# Side-chain swaps at an antibody interface with a DUF4325 protein

Target, a bacterial DUF4325 domain-containing protein: MRIELKKFGNNLSSRPAGKEAYLSARAYILPKDKNEKVEIDFTGVDVLTPSWADEFLTPIKKEFGDNLVLLPSNNVTIKSTLEFLEEIK

Starting antibody Fv: VH: EVQLVQSGAEVKKPGASVKVSCKASGYTFTDYIMHWVRQAPGQGLEWIGYINPSNGKTTYRRKFQGRVTMTADTSTSTVYMELSSLRSEDTAVYYCARDVEPGLPDGMAYWGQGTLVTVSS VL: DVQVTQSPSSLSASVGDRVTITCRSSQSPEDKSRFLIYSWYLHKPGKAPQLLIYEASTRASGVPDRFSGSGSGTDFTLTISSLQPEDFATYYCQQIYGKILTFGQGTKVEIK

The predicted pose of the binder on its target:
């Protein structure tokens, strides 16, 4: 399963927006089998903030563990956000 | 209901250490970062650092690095802050404060009642 | 270390006035490797601080809608649209840059 984050917008900011995106993905996109791989595609995303990412990625990581795969990105804000989350967690 | 209850006021001499406790209740203790903030008489708020109770990781403002130690006891839901080599300018009210959202430092929504630490010769 | 400066340091106002407080970071505009996260606090003597705004514009639970936050880059603003008697206090902004939290020096809002 590959999730294109651009379907939620190109400016992924704010905690409420991230939570709504996660609830939508949980209801309609994420596989029920937690052993299935889930790939996150950042293509087309201009901004990703730590709060949006924490509401969306953190619960998926909790549910899927090592089956969550974050595809590489050259976007500086995305790289900075992912680095920040790893430093705190 | 979220509550943070701090230990009582302390009077210390220069060069001593103080350890302030902050007992948390009303939420899952390990889900939220706990901050320590102080206010000296006539001064503004000064952030000291935080601890993540889930893993014990700490971050301190450079000014306090080497003099402050924060610990968390998950069995009692209590955070401790110890400040050593006390000086008169460390006289302040010390607050613990819980973050507003789980997992990240974001904003300090819930505060303890404060602990006055007086350092006098 | 990043410095955070509030403007003004104090002001006098009447009930019903619109109040604006500005918070500015000393970080270089060229440093794109870290986020700026701003929050605002209200503080009265003898009480613990109260969170008003976090993530620049999100109101904390129970905070009236007369409080709003906005900003871009290194400049962030707290606005009180119509000052109430309970709003006379000292206001602090706080910046999160990387993992370090820094309070501004405070703005005292006094009755005119």
């Amino acid at each position: 399963m590959r999730i294109e984050l651009k379907k939620f917008g190109n400016n992924l900011s704010s905690r409420p927006a991230g939570k709504e995106a996660y609830l939508s993905a949980r209801a309609y996109i994420l596989p029920k089998d937690k052993n299935e791989k889930v790939e996150i595609d950042f293509t087309g995303v201009d901004v990703l903030t730590p709060s949006w990412a924490d509401e969306f990625l953190t619960p998926i990581k909790k549910e899927f563990g090592d089956n969550l795969v974050l595809l590489p990105s050259n976007n500086v804000t995305i790289k900075s956000t992912l680095e920040f989350l790893e430093e705190i967690k | 209901e979220v509550q943070l209850v701090q230990s009582g006021a302390e009077v210390k001499k220069p060069g001593a250490s103080v350890k302030v406790s902050c007992k948390a209740s009303g939420y899952t203790f390990t889900d939220y970062i706990m901050h320590w903030v102080r206010q000296a008489p006539g001064q503004g708020l000064e952030w000291i650092g935080y601890i993540n109770p889930s893993n014990g990781k700490t971050t301190y403002r450079r000014k306090f690095q080497g003099r402050v130690t924060m610990t968390a006891d998950t069995s009692t839901s209590t955070v401790y802050m110890e400040l050593s080599s006390l000086r008169s300018e460390d006289t302040a009210v010390y607050y613990c404060a819980r973050d507003v959202e789980p997992g990240l430092p974001d904003g300090m929504a819930y505060w303890g009642q404060g602990t006055l630490v007086t350092v006098s010769s | 270390d990043v410095q955070v400066t509030q403007s003004p340091s104090s002001l006098s106002a009447s009930v019903g006035d619109r109040v604006t407080i500005t918070c500015r970071s000393s970080q270089s505009p060229e440093d794109k490797s870290r986020f700026l996260i701003y929050s605002w606090y209200l503080h009265k003597p003898g009480k613990a601080p109260q969170l008003l705004i976090y993530e620049a514009s999100t109101r904390a639970s129970g905070v009236p809608d007369r409080f709003s936050g906005s900003g871009s880059g290194t400049d962030f603003t707290l606005t009180i649209s119509s000052l109430q008697p309970e709003d006379f206090a000292t206001y602090y902004c706080q910046q999160i840059y990387g993992k370090i939290l820094t309070f501004g020096q405070g703005t005292k809002v006094e009755i005119k």

Numbering runs sequentially along each chain and follows no antibody scheme. All structures and binding effects here are computed predictions, not measurements.

The site spans target R15, the T49–D54 stretch where a loop enters a helix, and the C-terminal helix bearing S80, F84 and I88. Heavy-chain CDR-H3 reaches all three, while the light-chain loops meet the latter two.

## The rim and the CDR-H3 tip

Trial 1. If heavy-chain K57W/light-chain K99D is built into the starting design, the target is predicted to find it a looser partner. Heavy-chain K57 hydrogen-bonds to the backbone of target K89, and light-chain K99 rests against target E87. The variant cannot be placed reliably. An aspartate near E87 may be repelled, but neither swap is tested alone.

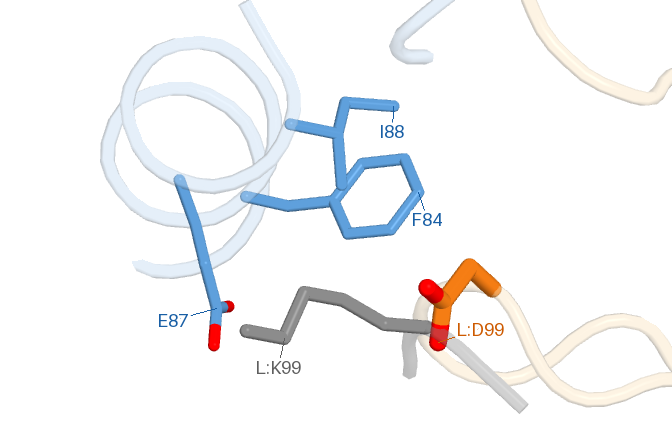
Light-chain K99D near target F84, E87 and I88, with the old side chain gray, the new one orange and target residues blue. These views use one predicted model apiece and draw its polar contacts as dashes; the text counts only contacts that most of the models share.

Trial 2. Heavy-chain L104N has a negative predicted binding outlook. The leucine lies against target P50, D54, L85 and I88, whereas the asparagine variant has no dependable pose. A polar amide probably suits this largely hydrophobic patch poorly. The starting design remains the current lead.

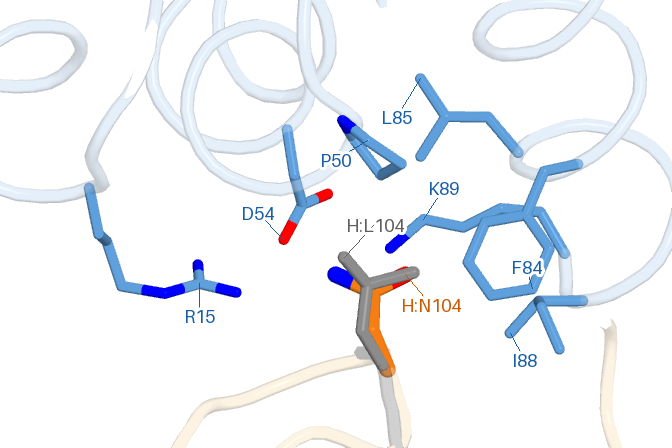
Heavy-chain L104N, overlaid on the earlier pose, near target P50, D54, L85 and I88.

## CDR-L1 between target P50 and S80

Trial 3. With light-chain F35L/I37F in place, the modelled binder appears to outbind the current lead, and it takes over. Light-chain F35 covers target T49 and P50; its replacement only grazes S80. Meanwhile, light-chain position 37 goes from no lasting contact to meeting target P50 and T81, so an aromatic ring may serve better from there, though the swaps are not separated.

The pose also shifts. Light-chain E55 gains hydrogen bonds to target T49 and the S51 backbone, heavy-chain P102 meets target R15, and heavy-chain L104 leaves target L85 and I88.

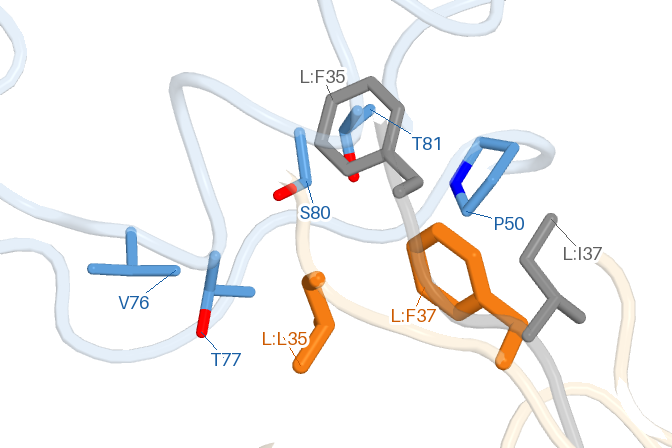
Light-chain F35L/I37F near target P50, S80 and T81, with the old binder overlaid on the new pose.

Trial 4. If light-chain S33G is introduced, the target is expected to find an essentially unchanged partner. A backbone hydrogen bond to target S80 gives way to a glancing contact with V76, suggesting that this bond is dispensable. The swap is not kept.

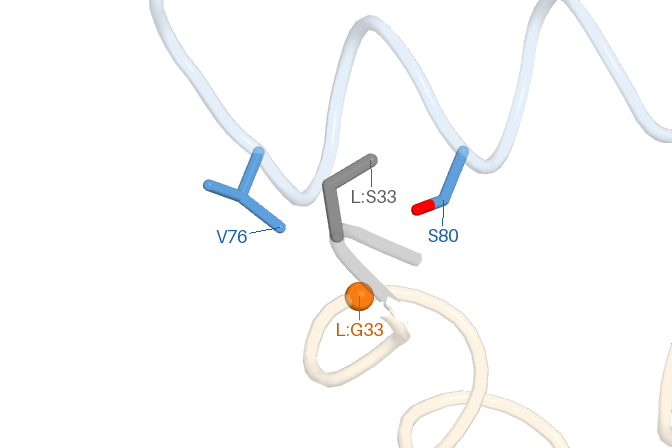
Light-chain S33G near target V76 and S80, with the old binder overlaid on the new pose.

Trial 5. For light-chain F37W, the computed binding outlook is negative. Tryptophan keeps target P50 but loses T81, although light-chain K99 picks up target F84. The larger ring probably fits less well, and phenylalanine stays.

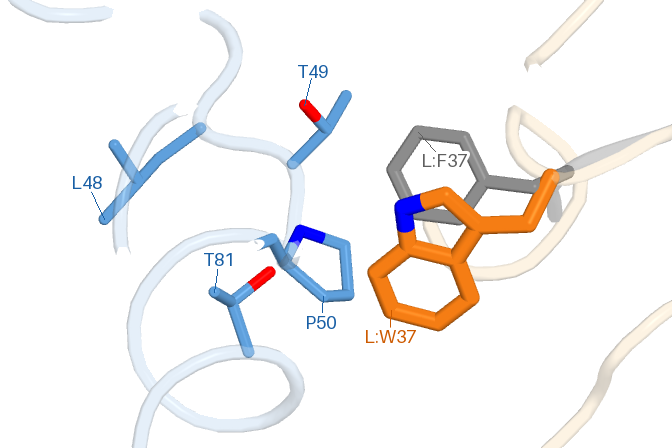
Light-chain F37W near target P50 and T81, with the old binder overlaid on the new pose.

## Polar contacts around target R15 and S51

Trial 6. With heavy-chain E101D/light-chain R34L, the binder is predicted to underperform the current lead. The shorter acid keeps the salt bridge to target R15 but no longer reaches S51. The leucine gives up arginine's salt bridge to target E83 and backbone hydrogen bond to S80. Neighbouring backbone bonds to target R15 and S80 also disappear. Either swap could be responsible, and both are dropped.

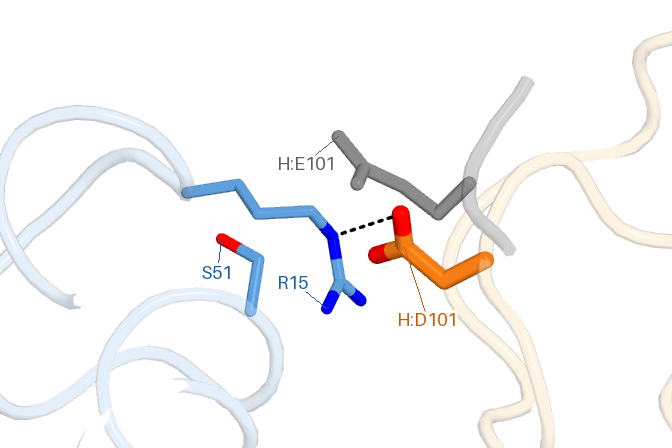
Heavy-chain E101D beside target R15 and S51.

Trial 7. If light-chain E55N is engineered in, the prediction is a far looser partner. The glutamate hydrogen-bonds to target T49 and to both the side chain and backbone of S51; with asparagine, no reliable pose emerges. A carboxylate suits these clustered donors at the start of a helix, and the shorter, neutral amide probably cannot replace it.

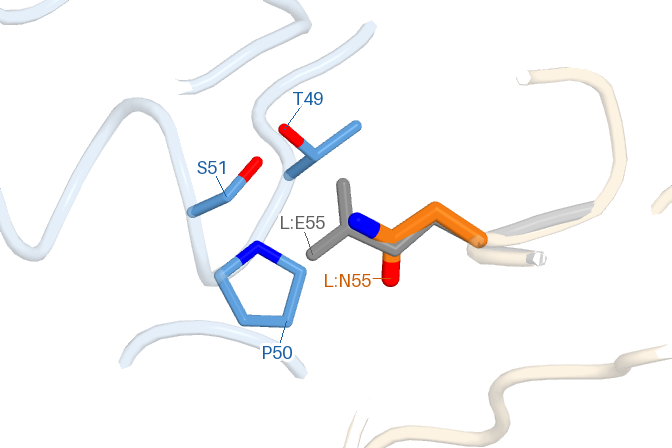
Light-chain E55N, overlaid on the earlier pose, beside target T49, P50 and S51.

## Either side of light-chain F37

Trial 8. Light-chain L35Q has a neutral predicted binding outlook. Where leucine skims target S80, glutamine lies against T77 and S80, hydrogen-bonds to T81 and makes a backbone bond to S80. The cost of stripping water from the amide may cancel these gains. Leucine stays.

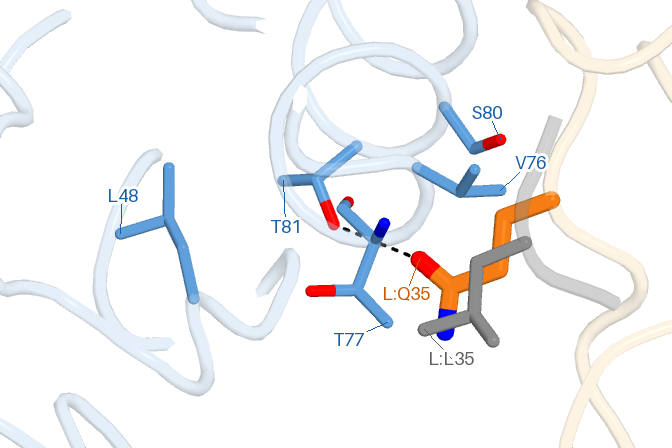
Light-chain L35Q beside target T77, S80 and T81.

Trial 9. With light-chain Y38P in place, the binder is predicted to outbind the current lead, and the swap is carried forward. Neither residue holds a contact with the target. However, light-chain L36 now meets target S80 and F84, and light-chain F37 reaches target V47, while light-chain I96 eases off target F84. Proline restricts the backbone and may hold its neighbours in a more useful shape.

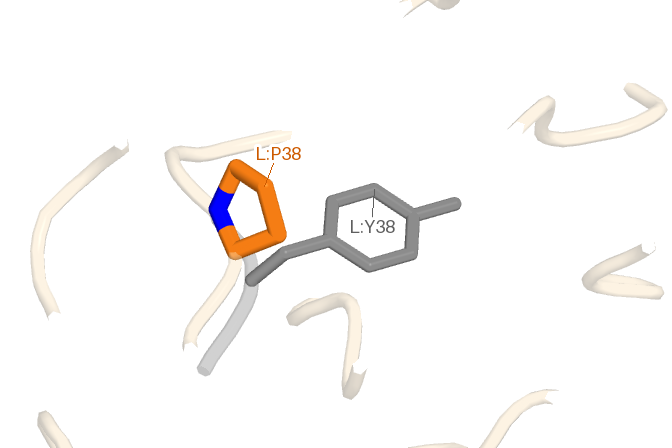
Light-chain Y38P, with no target residue close enough to draw.

## CDR-H3 and the surface around target P50 and F84

Trial 10. If heavy-chain P102G/D106T is introduced, the target is expected to find a looser partner. Glycine keeps the backbone hydrogen bond to target R15 but loses proline's packing there. Aspartate brushes target P50 and S51, and threonine only S51. A more flexible loop might outweigh the contacts that heavy-chain L104 gains with target D54 and L85, but the swaps cannot be judged separately. Neither is kept.

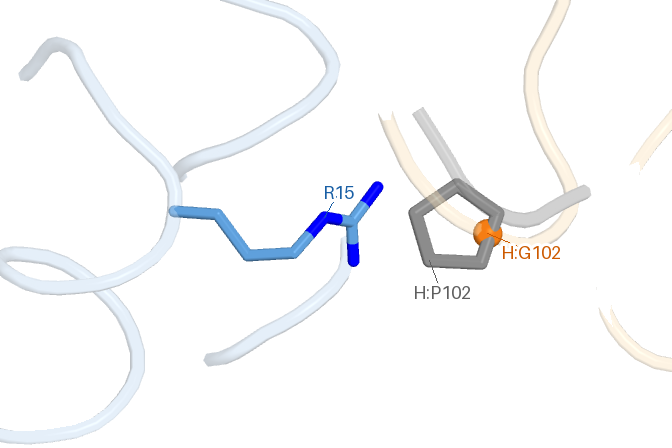
Heavy-chain P102G beside target R15.

Trial 11. For heavy-chain I33V/light-chain I96T, the computed binding outlook is neutral. Heavy-chain position 33 has no persistent contact in either form, and the light-chain swap removes only a faint touch on target F84. Both positions seem peripheral, and the current lead stands.

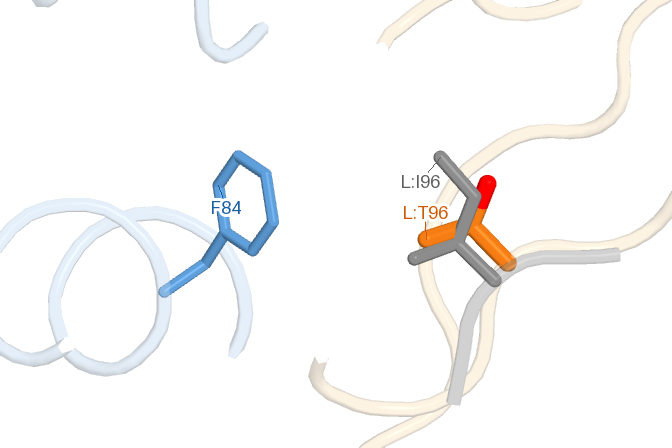
Light-chain I96T near target F84.

Trial 12. With light-chain F37S, the modelled binder falls far short of the current lead. Phenylalanine spans target V47, L48, T49 and P50, while serine holds none of them. The pose shifts, and new heavy-chain hydrogen bonds to the backbone of target E86, I88 and K89 do not compensate. The ring appears to anchor the interface.

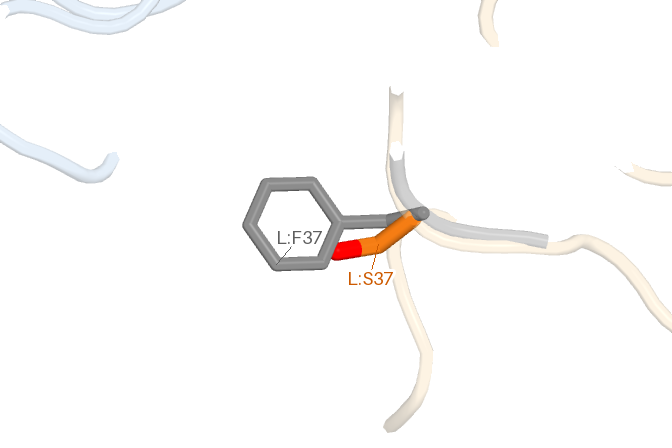
Light-chain F37S, with the old binder overlaid on the new pose and no target residue close enough to draw.

Trial 13. If heavy-chain G103M/light-chain L35N is built in, a much looser partner is predicted. Methionine, like glycine, only grazes target I88, and asparagine trades leucine's backbone hydrogen bond to target S80 for a slight touch. These contacts do not explain so large a drop. CDR-H3 may need a backbone shape that glycine allows, but this is untested.

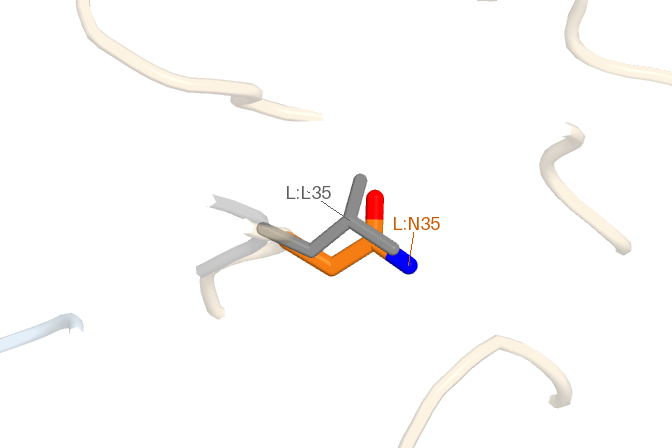
Light-chain L35N, with no target residue close enough to draw.

## Along the target's C-terminal helix

Trial 14. Heavy-chain P102E/light-chain K99Y has a strongly negative predicted binding outlook. Glutamate loses proline's packing and backbone bond with target R15, and merely brushes R15 and D54, whose like charge may repel it. Tyrosine lies on target F84 and E87, whereas lysine meets I88. The current lead's salt bridge from light-chain R34 to target E87 also breaks. Either swap may contribute.

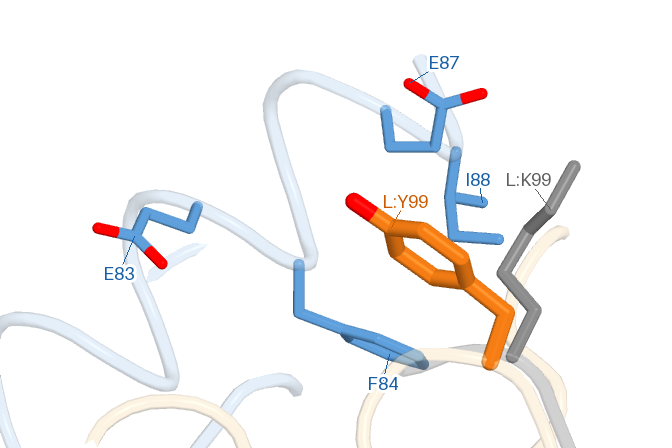
Light-chain K99Y beside target E83, F84, E87 and I88.

Trial 15. With light-chain L35Y/I96V in place, the binder is expected to underperform the current lead. Tyrosine preserves the backbone bond to target S80, and valine still skims F84. Light-chain F37 loses target L48, however, so the pair may disturb how that ring sits.

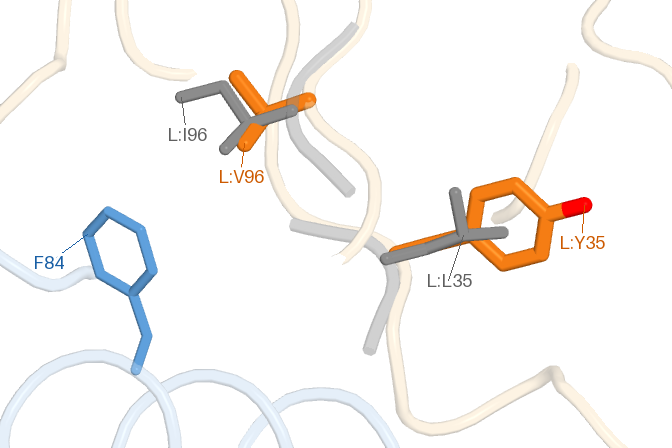
Light-chain L35Y/I96V with target F84.

Trial 16. If light-chain R34K/L36M is introduced, the target is predicted to find much the same partner. Lysine loses arginine's salt bridge to target E87, while methionine adds P50 and T81 to leucine's contacts with S80 and F84. Light-chain L35 also loses its backbone bond to target S80. Gains and losses plausibly balance, and the pair is not kept.

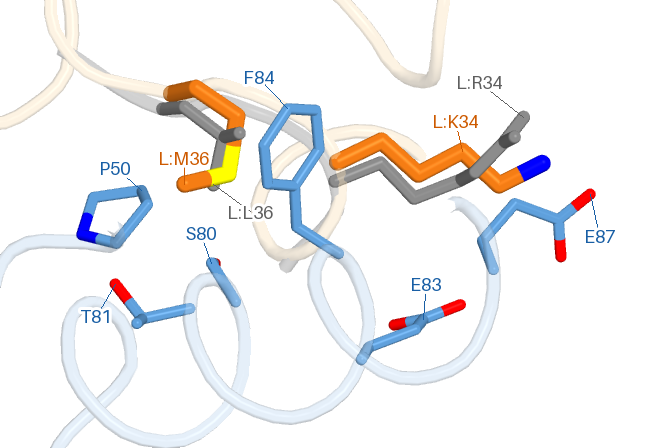
Light-chain R34K/L36M near target P50, S80, T81, F84 and E87.

Trial 17. For heavy-chain D106I/light-chain K32G, the computed binding outlook is positive, and both swaps are kept. Aspartate hardly reaches target P50 and S51, whereas isoleucine settles against P50 and F84. Light-chain position 32 brushes target V76 and S80 either way. Replacing a charge with a hydrophobic group beside two nonpolar rings is the likelier explanation, though no variant isolates it.

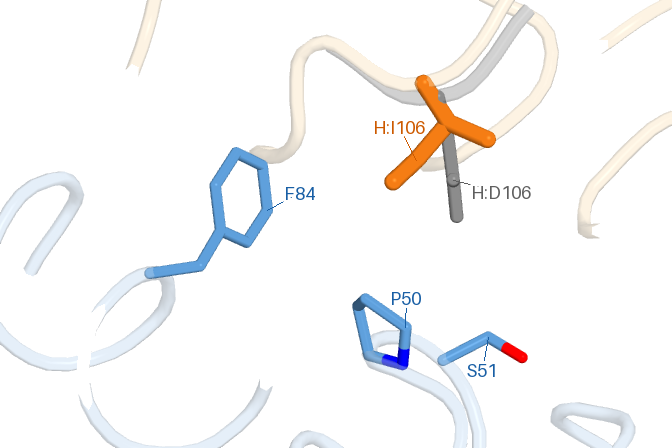
Heavy-chain D106I beside target P50, S51 and F84.

## The whole interface

The best design carries heavy-chain D106I and light-chain K32G/F35L/I37F/Y38P, and it is predicted to bind far better than the start, with a confidently modelled interface.

Its sequence: VH: EVQLVQSGAEVKKPGASVKVSCKASGYTFTDYIMHWVRQAPGQGLEWIGYINPSNGKTTYRRKFQGRVTMTADTSTSTVYMELSSLRSEDTAVYYCARDVEPGLPIGMAYWGQGTLVTVSS VL: DVQVTQSPSSLSASVGDRVTITCRSSQSPEDGSRLLFPSWYLHKPGKAPQLLIYEASTRASGVPDRFSGSGSGTDFTLTISSLQPEDFATYYCQQIYGKILTFGQGTKVEIK

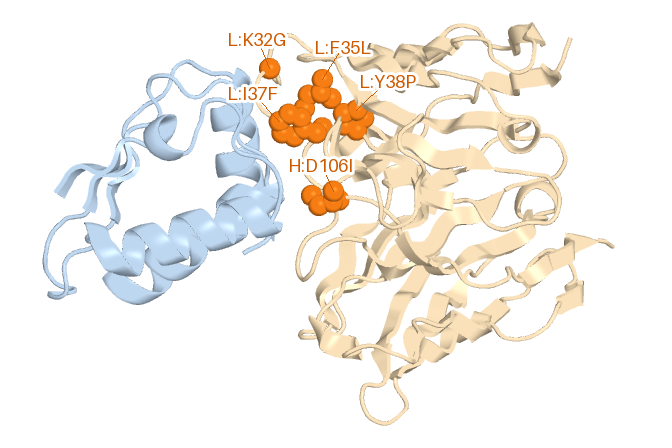
The final complex, with the target pale blue, the binder pale orange and side chains that differ from the start as orange spheres.

The predictions favor phenylalanine at light-chain 37, over target V47–P50, and glutamate at light-chain 55, hydrogen-bonded to target S51. They also favor nonpolar cover for target P50, F84 and I88, supplied by heavy-chain L104, P105 and I106 and light-chain L36. Heavy-chain E101 and P102 offer target R15 an acid and a ring to rest against, while light-chain P38 seems to help indirectly through loop shape.

The clearest things to avoid are serine or tryptophan at light-chain 37, and asparagine at light-chain 55 or heavy-chain 104. Replacing heavy-chain E101, P102 or G103, or light-chain K99, also looks unfavorable, though only paired swaps support this. Extra hydrogen bonds near target S80 and T81 bring no predicted gain by themselves.